The target is a bacterial polymerase nucleotidyl transferase domain-containing protein.

Target sequence: MIDVEKEIQSIADQIIEKYRPEKIILFGSAARGEFTPDSDVDLLIVKKNTPLYGIDRMRELRKLIKRRISADFLVYRPEEMEKRLQMGDPFLRAILAEGKVLYG

Starting antibody Fv, numbered sequentially along each chain: VH: QVQLVQSGAEVKKPGASVKVSCKAFGYTFTNVEIHWVRQAPGQGLEWVGWILMSAGSTRYAQKFQGRVTMTRDTSISTAYMELSRLRSDDTAVYYCARKNMNTVVGADSWGQGTMVTVSS VL: DIQMTQSPSSVSASVGDRVTIACQASQYISRSLNWYQQRPGKAPQLLIYAASRLQSGVPSRFSGSGSGTDFTLTINSLQPEDFATYYCQQSPLFTATFGGGTKLEIK

A model of the two together, with the target as the first chain:
């Protein structure tokens, strides 16, 4: 049986070591301690010097890490995140208000 | 600046329950965990568990699973820890501590502690 | 649960000395480790988080190092106010375990 807490920590540790991000935030149901059999683990990653498109960022990250649970990665450059927050992006506002910072 | 204030000392008999409160004063927000940590006389710190103030979800140390219940009332910024089926080795000072989930900083605000004495 | 082993359990030292306290985790915890100081009769106070970052207001004579399973707290040039008990704490996502503590006593 997979210990989800240890697996999330393992994923975060690999991202820190291999990807070298500025910040990692756990959000969604996992951040609230609400794990179900169908729940995905959601991570927001802030990283300088990334590919232009989000799909390429996610693909790059998937190549670097090994995982035993479903995890979704959302990768932003710091300036992109600041700009979206200034525009009032409700999704990013919720992540920052309710997320659990794992690194940064 | 957040200040945590705990309820007063308690003297209990074995087999009874105790409920300790921890009220936050100052600027408060709900993306915080309230951790409970106890310390028996002359002993080290022992983590009991936490409650997430926003969702009310909890996590308990294995040792306390089945005997401890943590609850909260966000309208008065207060967390509670109840420990049941008390025995003499539950005699300890019980601290609450606040961890801001928006940062990797550990628990940066601590209550004054609540002495719980369990004696026959 | 992760086990945290602190050594030594106590140490005697003089004002001006350099003291090093060790903490070992039973499994890999990366840099997810905090150090707390506790004076007699007082609540613990955070000194170091994320293995090596000083909490605001903590004097620079305190430092933390380590990653993985082996961590140290170093106090350079001990001051009278530094005689206290020190605890490491692993700080993974969902649980938190303290080490057994190290009592730093005046020689």
């Amino acid at each position: 049986m997979i210990d989800v807490e240890k697996e999330i920590q393992s994923i975060a540790d690999q991202i820190i070591e291999k990807y070298r991000p500025e910040k990692i935030i756990l959000f969604g149901s996992a951040a609230r301690g609400e794990f179900t059999p169908d729940s995905d683990v959601d991570l927001l990653i802030v990283k300088k010097n990334t590919p232009l498109y989000g799909i390429d960022r996610m693909r790059e990250l998937r190549k670097l890490i090994k995982r035993r649970i479903s995890a979704d990665f959302l990768v932003y450059r710091p300036e992109e995140m600041e700009k979206r927050l200034q525009m009032g992006d409700p999704f990013l506002r919720a992540i920052l208000a309710e997320g659990k910072v794992l690194y940064g | 600046q957040v200040q945590l204030v705990q309820s007063g000392a308690e003297v209990k008999k074995p087999g009874a329950s105790v409920k300790v409160s921890c009220k936050a004063f100052g600027y408060t927000f709900t993306n915080v965990e309230i951790h409970w940590v106890r310390q028996a006389p002359g002993q080290g710190l022992e983590w009991v568990g936490w409650i997430l103030m926003s969702a009310g979800s909890t996590r308990y140390a294995q040792k306390f699973q089945g005997r401890v219940t943590m609850t909260r009332d966000t309208s008065i910024s207060t967390a509670y820890m109840e420990l049941s089926r008390l025995r003499s080795d539950d005699t300890a000072v019980y601290y609450c501590a606040r961890k801001n989930m928006n940062t990797v900083v550990g628990a940066d605000s601590w209550g004054q502690g609540t002495m719980v004495t369990v004696s026959s | 649960d992760i086990q945290m082993t602190q050594s030594p359990s106590s140490v005697s030292a003089s004002v001006g000395d350099r003291v090093t306290i060790a903490c070992q985790a039973s499994q890999y915890i990366s840099r997810s480790l905090n150090w707390y100081q506790q004076r007699p009769g007082k609540a613990p106070q955070l000194l170091i988080y994320a293995a090596s970052r000083l909490q605001s207001g903590v004097p620079s004579r305190f430092s933390g190092s380590g990653s993985g399973t082996d961590f140290t707290l170093t106090i350079n040039s001990l001051q009278p106010e530094d005689f206290a008990t020190y605890y490491c704490q692993q700080s993974p996502l969902f649980t938190a375990t303290f080490g057994g503590g190290t009592k730093l006593e005046i020689k």

All structures and binding outcomes here are a computer model's predictions, not measurements.

What does tyrosine do in place of light Thr95, which grazes target Glu5? Computed binding holds level, so the starting design remains the incumbent, the best so far. The ring also only grazes Glu5, apparently adding bulk without useful contact.

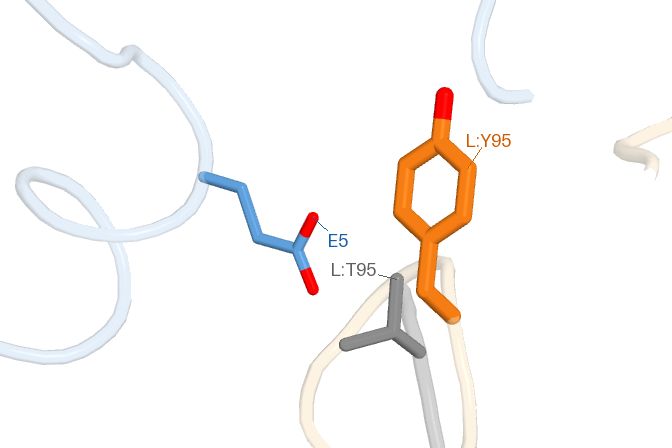
Tyrosine (orange) in place of light Thr95 (gray), with target Glu5 (blue). In every panel, a dashed line is a polar contact in that particular model; some don't hold up in repeat predictions, and the text doesn't count them.

How does a mutant fare with aspartate in place of heavy Met101, lysine in place of light Tyr28 and serine in place of light Leu93? On the target, the methionine meets Lys100 and pairs backbones with Val101, the tyrosine skims Asp13, and the leucine rests against Ile8 and Leu102. Computed binding goes down sharply, and the incumbent stays. The model cannot place this mutant reliably, so contacts offer no explanation.

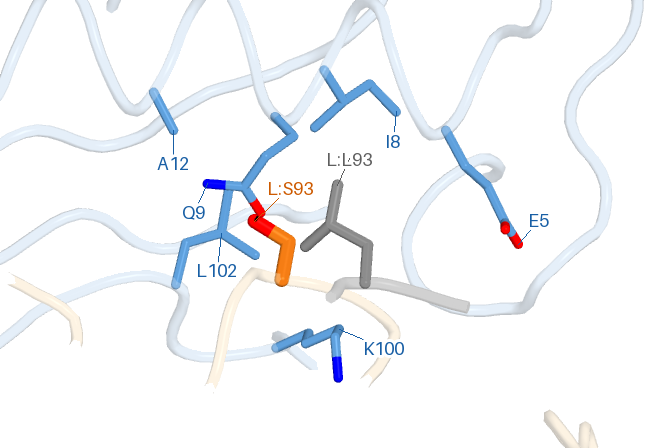
Serine in place of light Leu93, with target Ile8, Gln9 and Leu102.

What about glutamine in place of heavy Asn102, isoleucine in place of heavy Val104 and asparagine in place of light Tyr28? The original asparagine brushes the target around Ala97, the valine lies along target Val101 to Tyr103, and the tyrosine skims target Asp13. The predicted effect is negative, and none is kept. Isoleucine preserves the valine's contacts, while light Asn28 has no lasting partner. Glutamine hydrogen-bonds to target Ala97's backbone, but heavy Asn31 loses its packing there, which may reflect crowding.

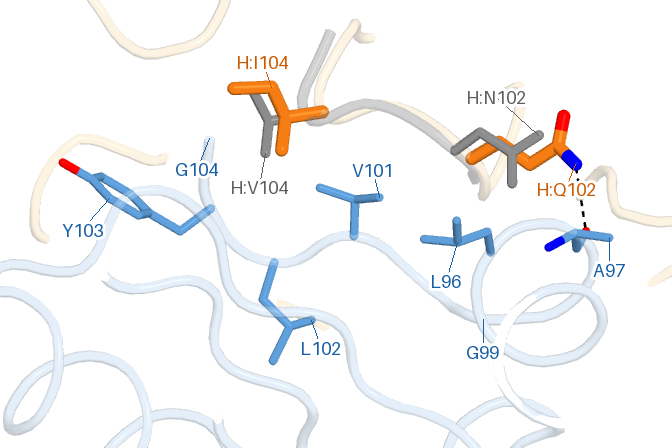
Isoleucine and glutamine in place of heavy Val104 and Asn102, with target Ala97 and Val101 to Tyr103.

Does leucine in place of heavy Met101, which meets target Lys100 and Val101, matter? Predicted binding is about the same, and methionine stays. Leucine likewise leans on Lys100 and keeps the hydrogen bond to Val101, which uses only backbone atoms.

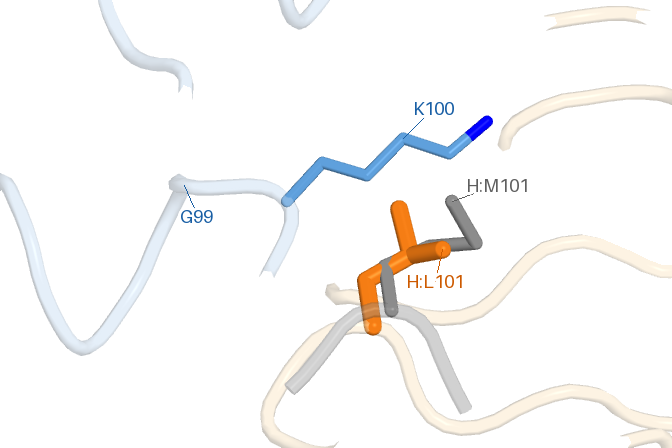
Leucine in place of heavy Met101, with target Gly99 and Lys100.

What if threonine stands in place of that same heavy Met101, with lysine in place of light Thr95, which grazes target Glu5? The pair is expected to hurt and is dropped. Threonine retains the methionine's contacts, lysine's backbone bonds to Glu5, and light Phe94 gains target Leu26. Heavy Asn31 loses target Glu98, but the contacts do not clearly explain the decline.

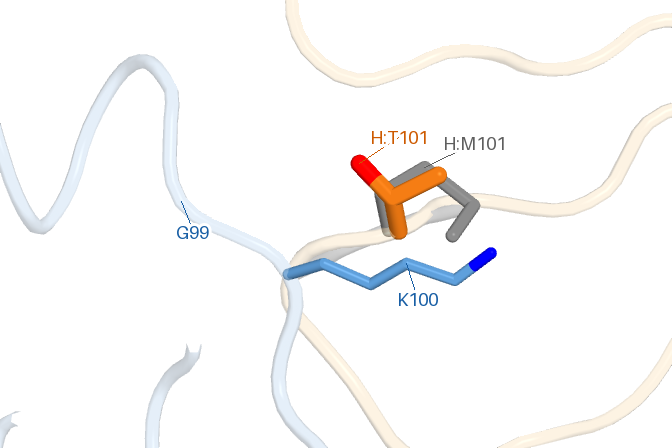
Threonine in place of heavy Met101, with target Gly99 and Lys100.

What follows from lysine in place of light Ser32, which just reaches target Gln9? Computed binding hardly moves, leaving the incumbent standing. The longer side chain lies against Gln9, but its charge finds no partner, perhaps explaining the indifference.

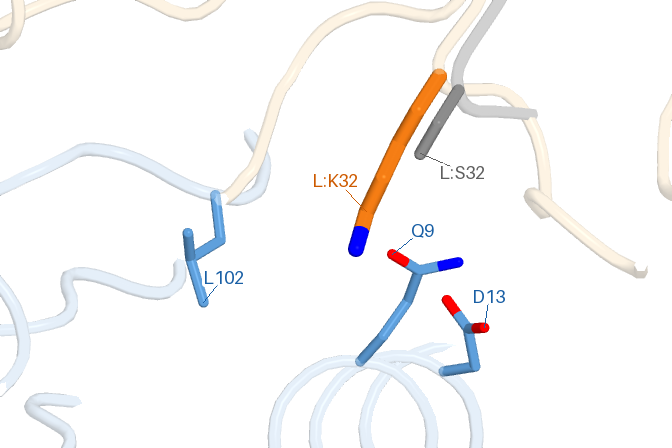
Lysine in place of light Ser32, with target Gln9, Asp13 and Leu102.

How do isoleucine in place of heavy Leu52, which touches target Arg32, and histidine in place of light Leu93, which touches target Ile8 and Leu102, work together? The predicted effect is neutral, and neither is adopted. Isoleucine keeps Arg32. Histidine keeps Leu102 and hydrogen-bonds to target Gln9 and, through its backbone, Lys100, gains possibly offset by losing Ile8.

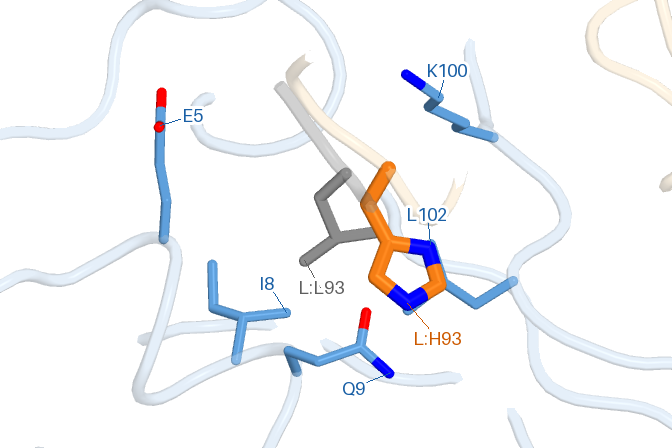
Histidine in place of light Leu93, with target Ile8, Gln9, Lys100 and Leu102.

And histidine in place of light Ser30, which skims target Asp13? The mutant is about as likely to bind, by the model, so serine remains. The ring reaches target Ile16, a contact that seems worth little.

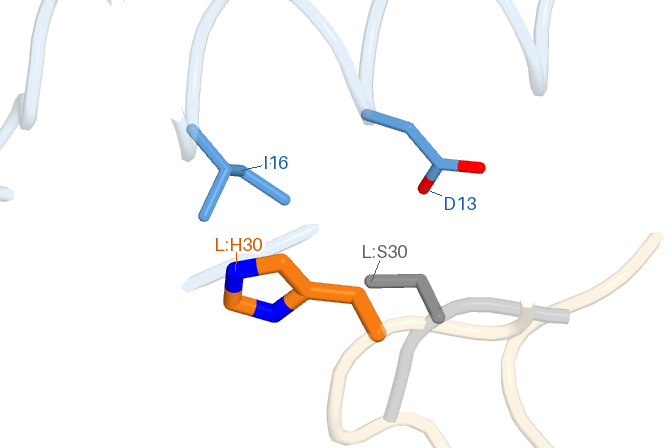
Histidine in place of light Ser30, with target Asp13 and Ile16.

What comes of serine in place of heavy Phe29, lysine in place of light Ser32 and tyrosine in place of light Leu93? The phenylalanine has no lasting target contact, the original serine grazes target Gln9, and the leucine covers target Ile8 and Leu102. Computed binding goes up, and all three enter the incumbent. Tyrosine spans target Gln9, Ala12 and Leu102, hydrogen-bonding to Asp13 and, by its backbone, to Lys100. Lysine forms a salt bridge with Asp13, while heavy Ser29 stays clear. Elsewhere, heavy Asn102 bonds to target Leu96's backbone. Since lysine alone was neutral, it may cooperate with tyrosine, though no single change can take the credit.

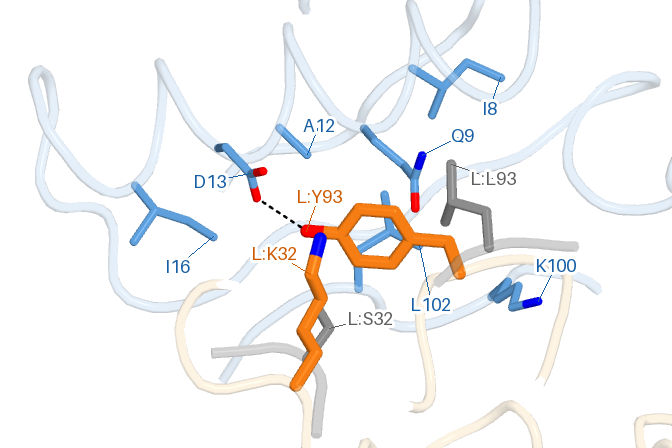
Tyrosine and lysine in place of light Leu93 and Ser32, with target Gln9, Ala12, Asp13 and Leu102.

What happens with valine in place of heavy Asn31, lysine in place of heavy Arg59 and phenylalanine in place of light Tyr93? The originals bond, respectively, to the target backbone at Ala97 and Gly99, to target Glu5 and to target Asp13. This is a poorer predicted binder and is set aside. Lysine preserves the Glu5 salt bridge, but valine and phenylalanine lack the polar groups for the other bonds, a plausible cost.

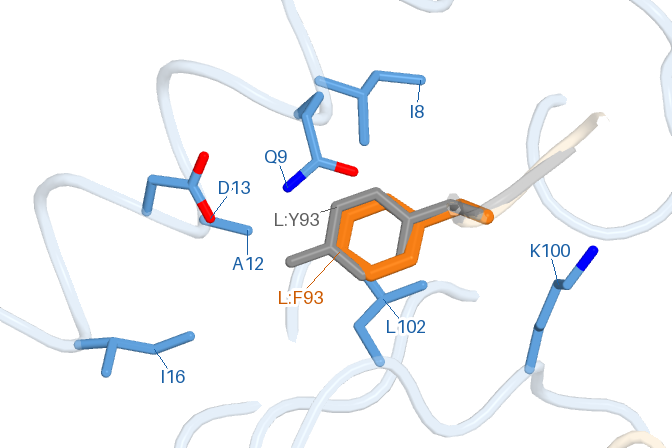
Phenylalanine in place of light Tyr93, with target Ile8, Ala12, Asp13 and Leu102.

How about tryptophan in place of heavy Ser57, which hydrogen-bonds to target Arg32's backbone, plus leucine in place of heavy Met101, beside target Lys100 and Val101? The pair is expected to help, and both are carried forward. Tryptophan trades the bond for contact across target Ala31, Arg32 and Gly33, while heavy Leu52 loses Arg32. The new leucine keeps the methionine's contacts and was neutral alone, so the broad ring probably supplies the gain.

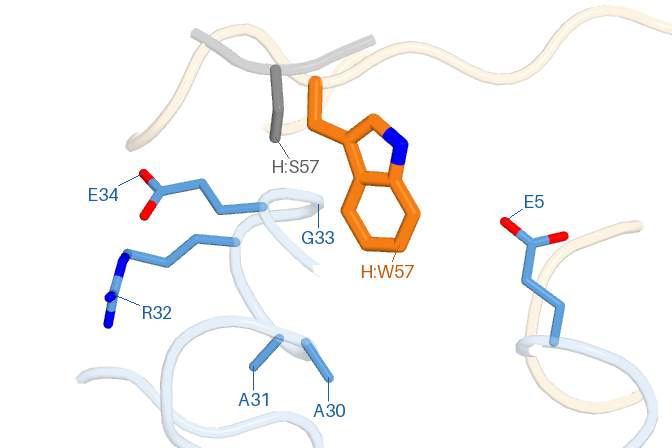
Tryptophan in place of heavy Ser57, with target Ala31, Arg32 and Gly33.

What does valine do in place of light Tyr93, which touches target Gln9, Ala12, Asp13, Lys100 and Leu102? Computed binding goes down steeply, so tyrosine stays. Valine picks up target Ile8 but loses Ala12 and the Asp13 hydrogen bond, suggesting that tyrosine's reach and hydroxyl matter.

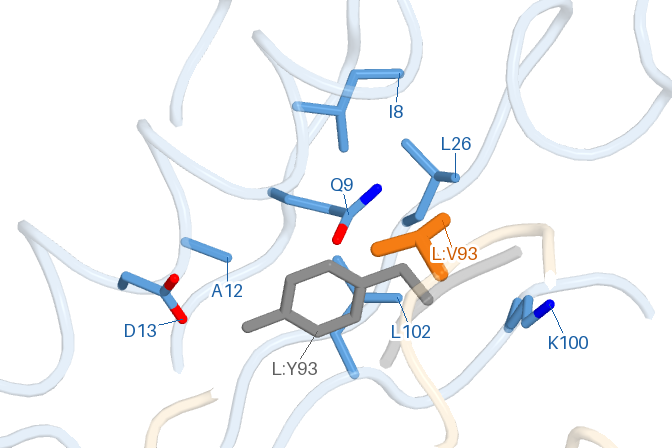
Valine in place of light Tyr93, with target Ile8, Ala12 and Asp13.

What results from serine in place of heavy Thr103, which brushes target Val101, and leucine in place of light Phe94, nestled against target Glu5, Ile8 and Leu26? The mutant is far less likely to bind, by the model, and is discarded. Losing the ring may be responsible, but there is no dependable modelled complex to inspect.

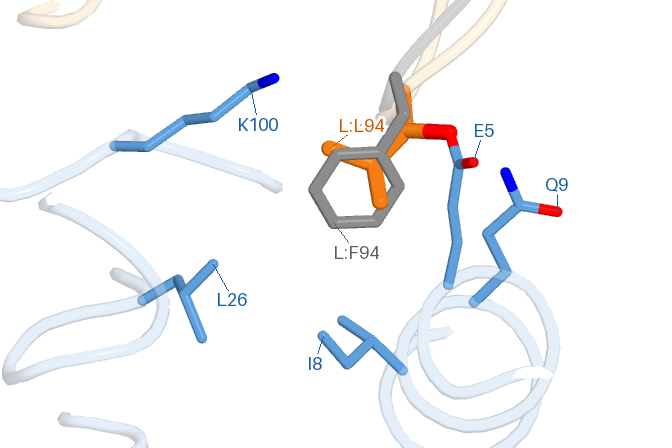
Leucine in place of light Phe94, with target Glu5, Ile8 and Leu26.

What about proline in place of heavy Gly106, which has no lasting target contact? The predicted effect is positive, and proline joins the incumbent. It too stays off the target, so contacts do not explain the gain. Replacing flexible glycine might steady the third heavy-chain binding loop.

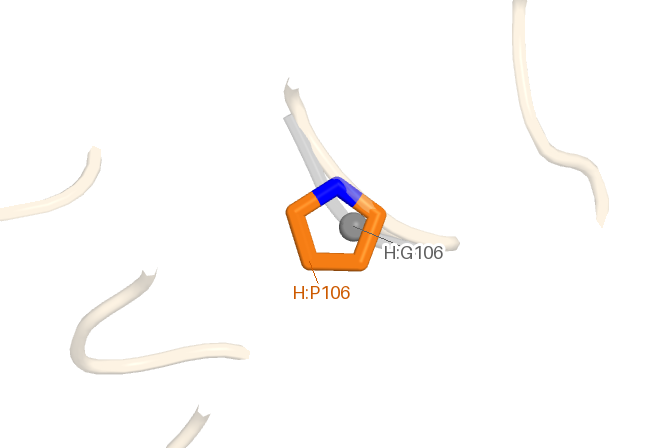
Proline in place of heavy Gly106, with no target residue near enough to draw.

How does a mutant fare with lysine in place of both heavy Asn31 and heavy Arg59, and alanine in place of heavy Trp57? On the target, the asparagine bonds to Ala97 and Gly99, the arginine pairs with Glu5, and the tryptophan now covers Glu5, Ala31 to Gly33, and Phe35. Computed binding goes down, and the incumbent holds. Heavy Lys31 bonds to the target backbone at Leu96 and Gly99, and heavy Lys59 keeps the salt bridge. Alanine touches only Gly33, making lost coverage the likeliest cause.

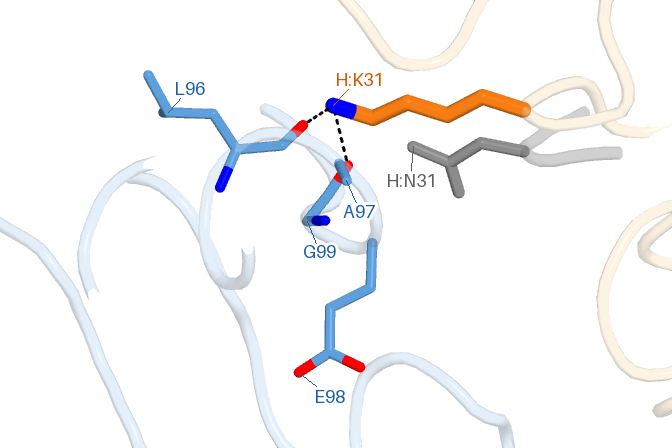
Lysine in place of heavy Asn31, with target Leu96 to Gly99.

What follows from serine in place of heavy Trp57, aspartate in place of heavy Asn100 and leucine in place of light Tyr93? The two rings cover the target around Arg32 and Asp13, respectively, while the asparagine has no lasting target partner. The combination is expected to hurt and is not kept. Serine regains its bond to Arg32's backbone, leucine reaches target Ile8 but loses Ala12 and Asp13, and aspartate stays clear. Losing both rings probably matters, though the added charge could too.

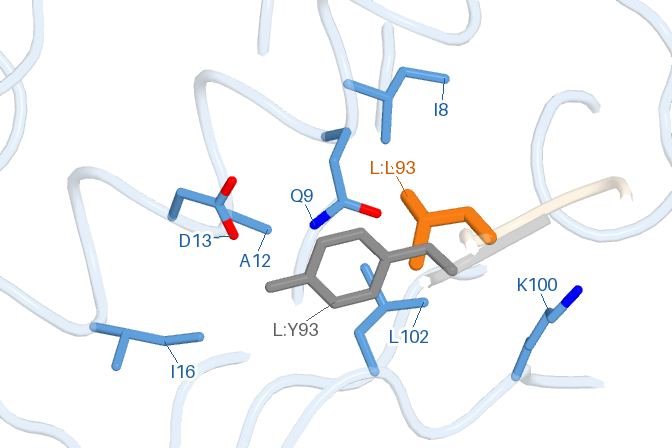
Leucine in place of light Tyr93, with target Ile8, Ala12 and Asp13.

What happens with asparagine in place of light Arg53, which grazes target Gly104, and leucine in place of light Phe94, against target Glu5, Ile8 and Leu26? This is a much poorer predicted binder, and both changes are dropped. Asparagine makes no lasting contact. Leucine touches target Glu5 and Phe35 but misses Ile8 and Leu26, suggesting that this hydrophobic patch needs the larger ring, though neither change was tested alone.

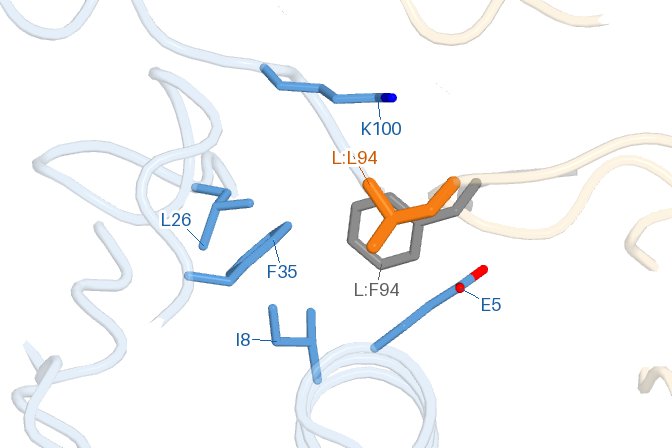
Leucine in place of light Phe94, with target Glu5, Ile8, Leu26 and Phe35.

The best design overall carries heavy Ser29, Trp57, Leu101 and Pro106 with light Lys32 and Tyr93, and is a far better predicted binder than the start.

Its sequence: VH: QVQLVQSGAEVKKPGASVKVSCKAFGYTSTNVEIHWVRQAPGQGLEWVGWILMSAGWTRYAQKFQGRVTMTRDTSISTAYMELSRLRSDDTAVYYCARKNLNTVVPADSWGQGTMVTVSS VL: DIQMTQSPSSVSASVGDRVTIACQASQYISRKLNWYQQRPGKAPQLLIYAASRLQSGVPSRFSGSGSGTDFTLTINSLQPEDFATYYCQQSPYFTATFGGGTKLEIK

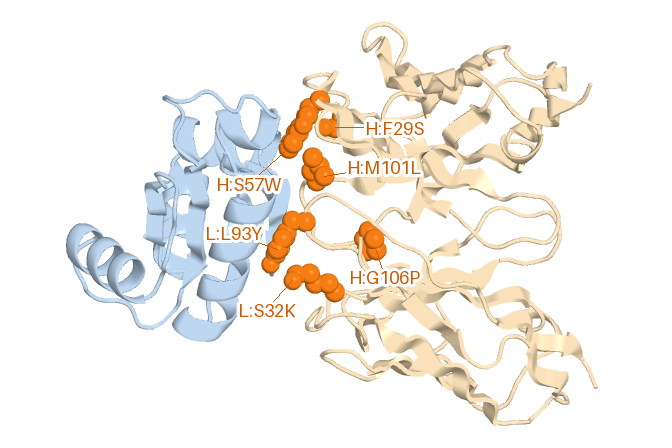
The final complex, with the target pale blue, the binder pale orange and side chains that differ from the start as orange spheres.

The predictions favor three aromatic anchors: light Tyr93, whose hydroxyl reaches target Asp13; light Phe94, against target Ile8 and Leu26; and heavy Trp57, spread over the target around Arg32. Around them, the favored design has salt bridges from light Lys32, heavy Glu33 and heavy Arg59 to target Asp13, Lys100 and Glu5, respectively, while heavy Asn31 and Asn102 hydrogen-bond to the target backbone. Heavy position 101 pairs backbones with target Val101 and accepts methionine or leucine, and heavy position 106 prefers proline to glycine.

The model argues against shrinking the aromatic anchors or removing the polar groups that bond to the target, although only light Tyr93 was isolated among these. Extra contact alone, as at light position 30, need not raise predicted binding.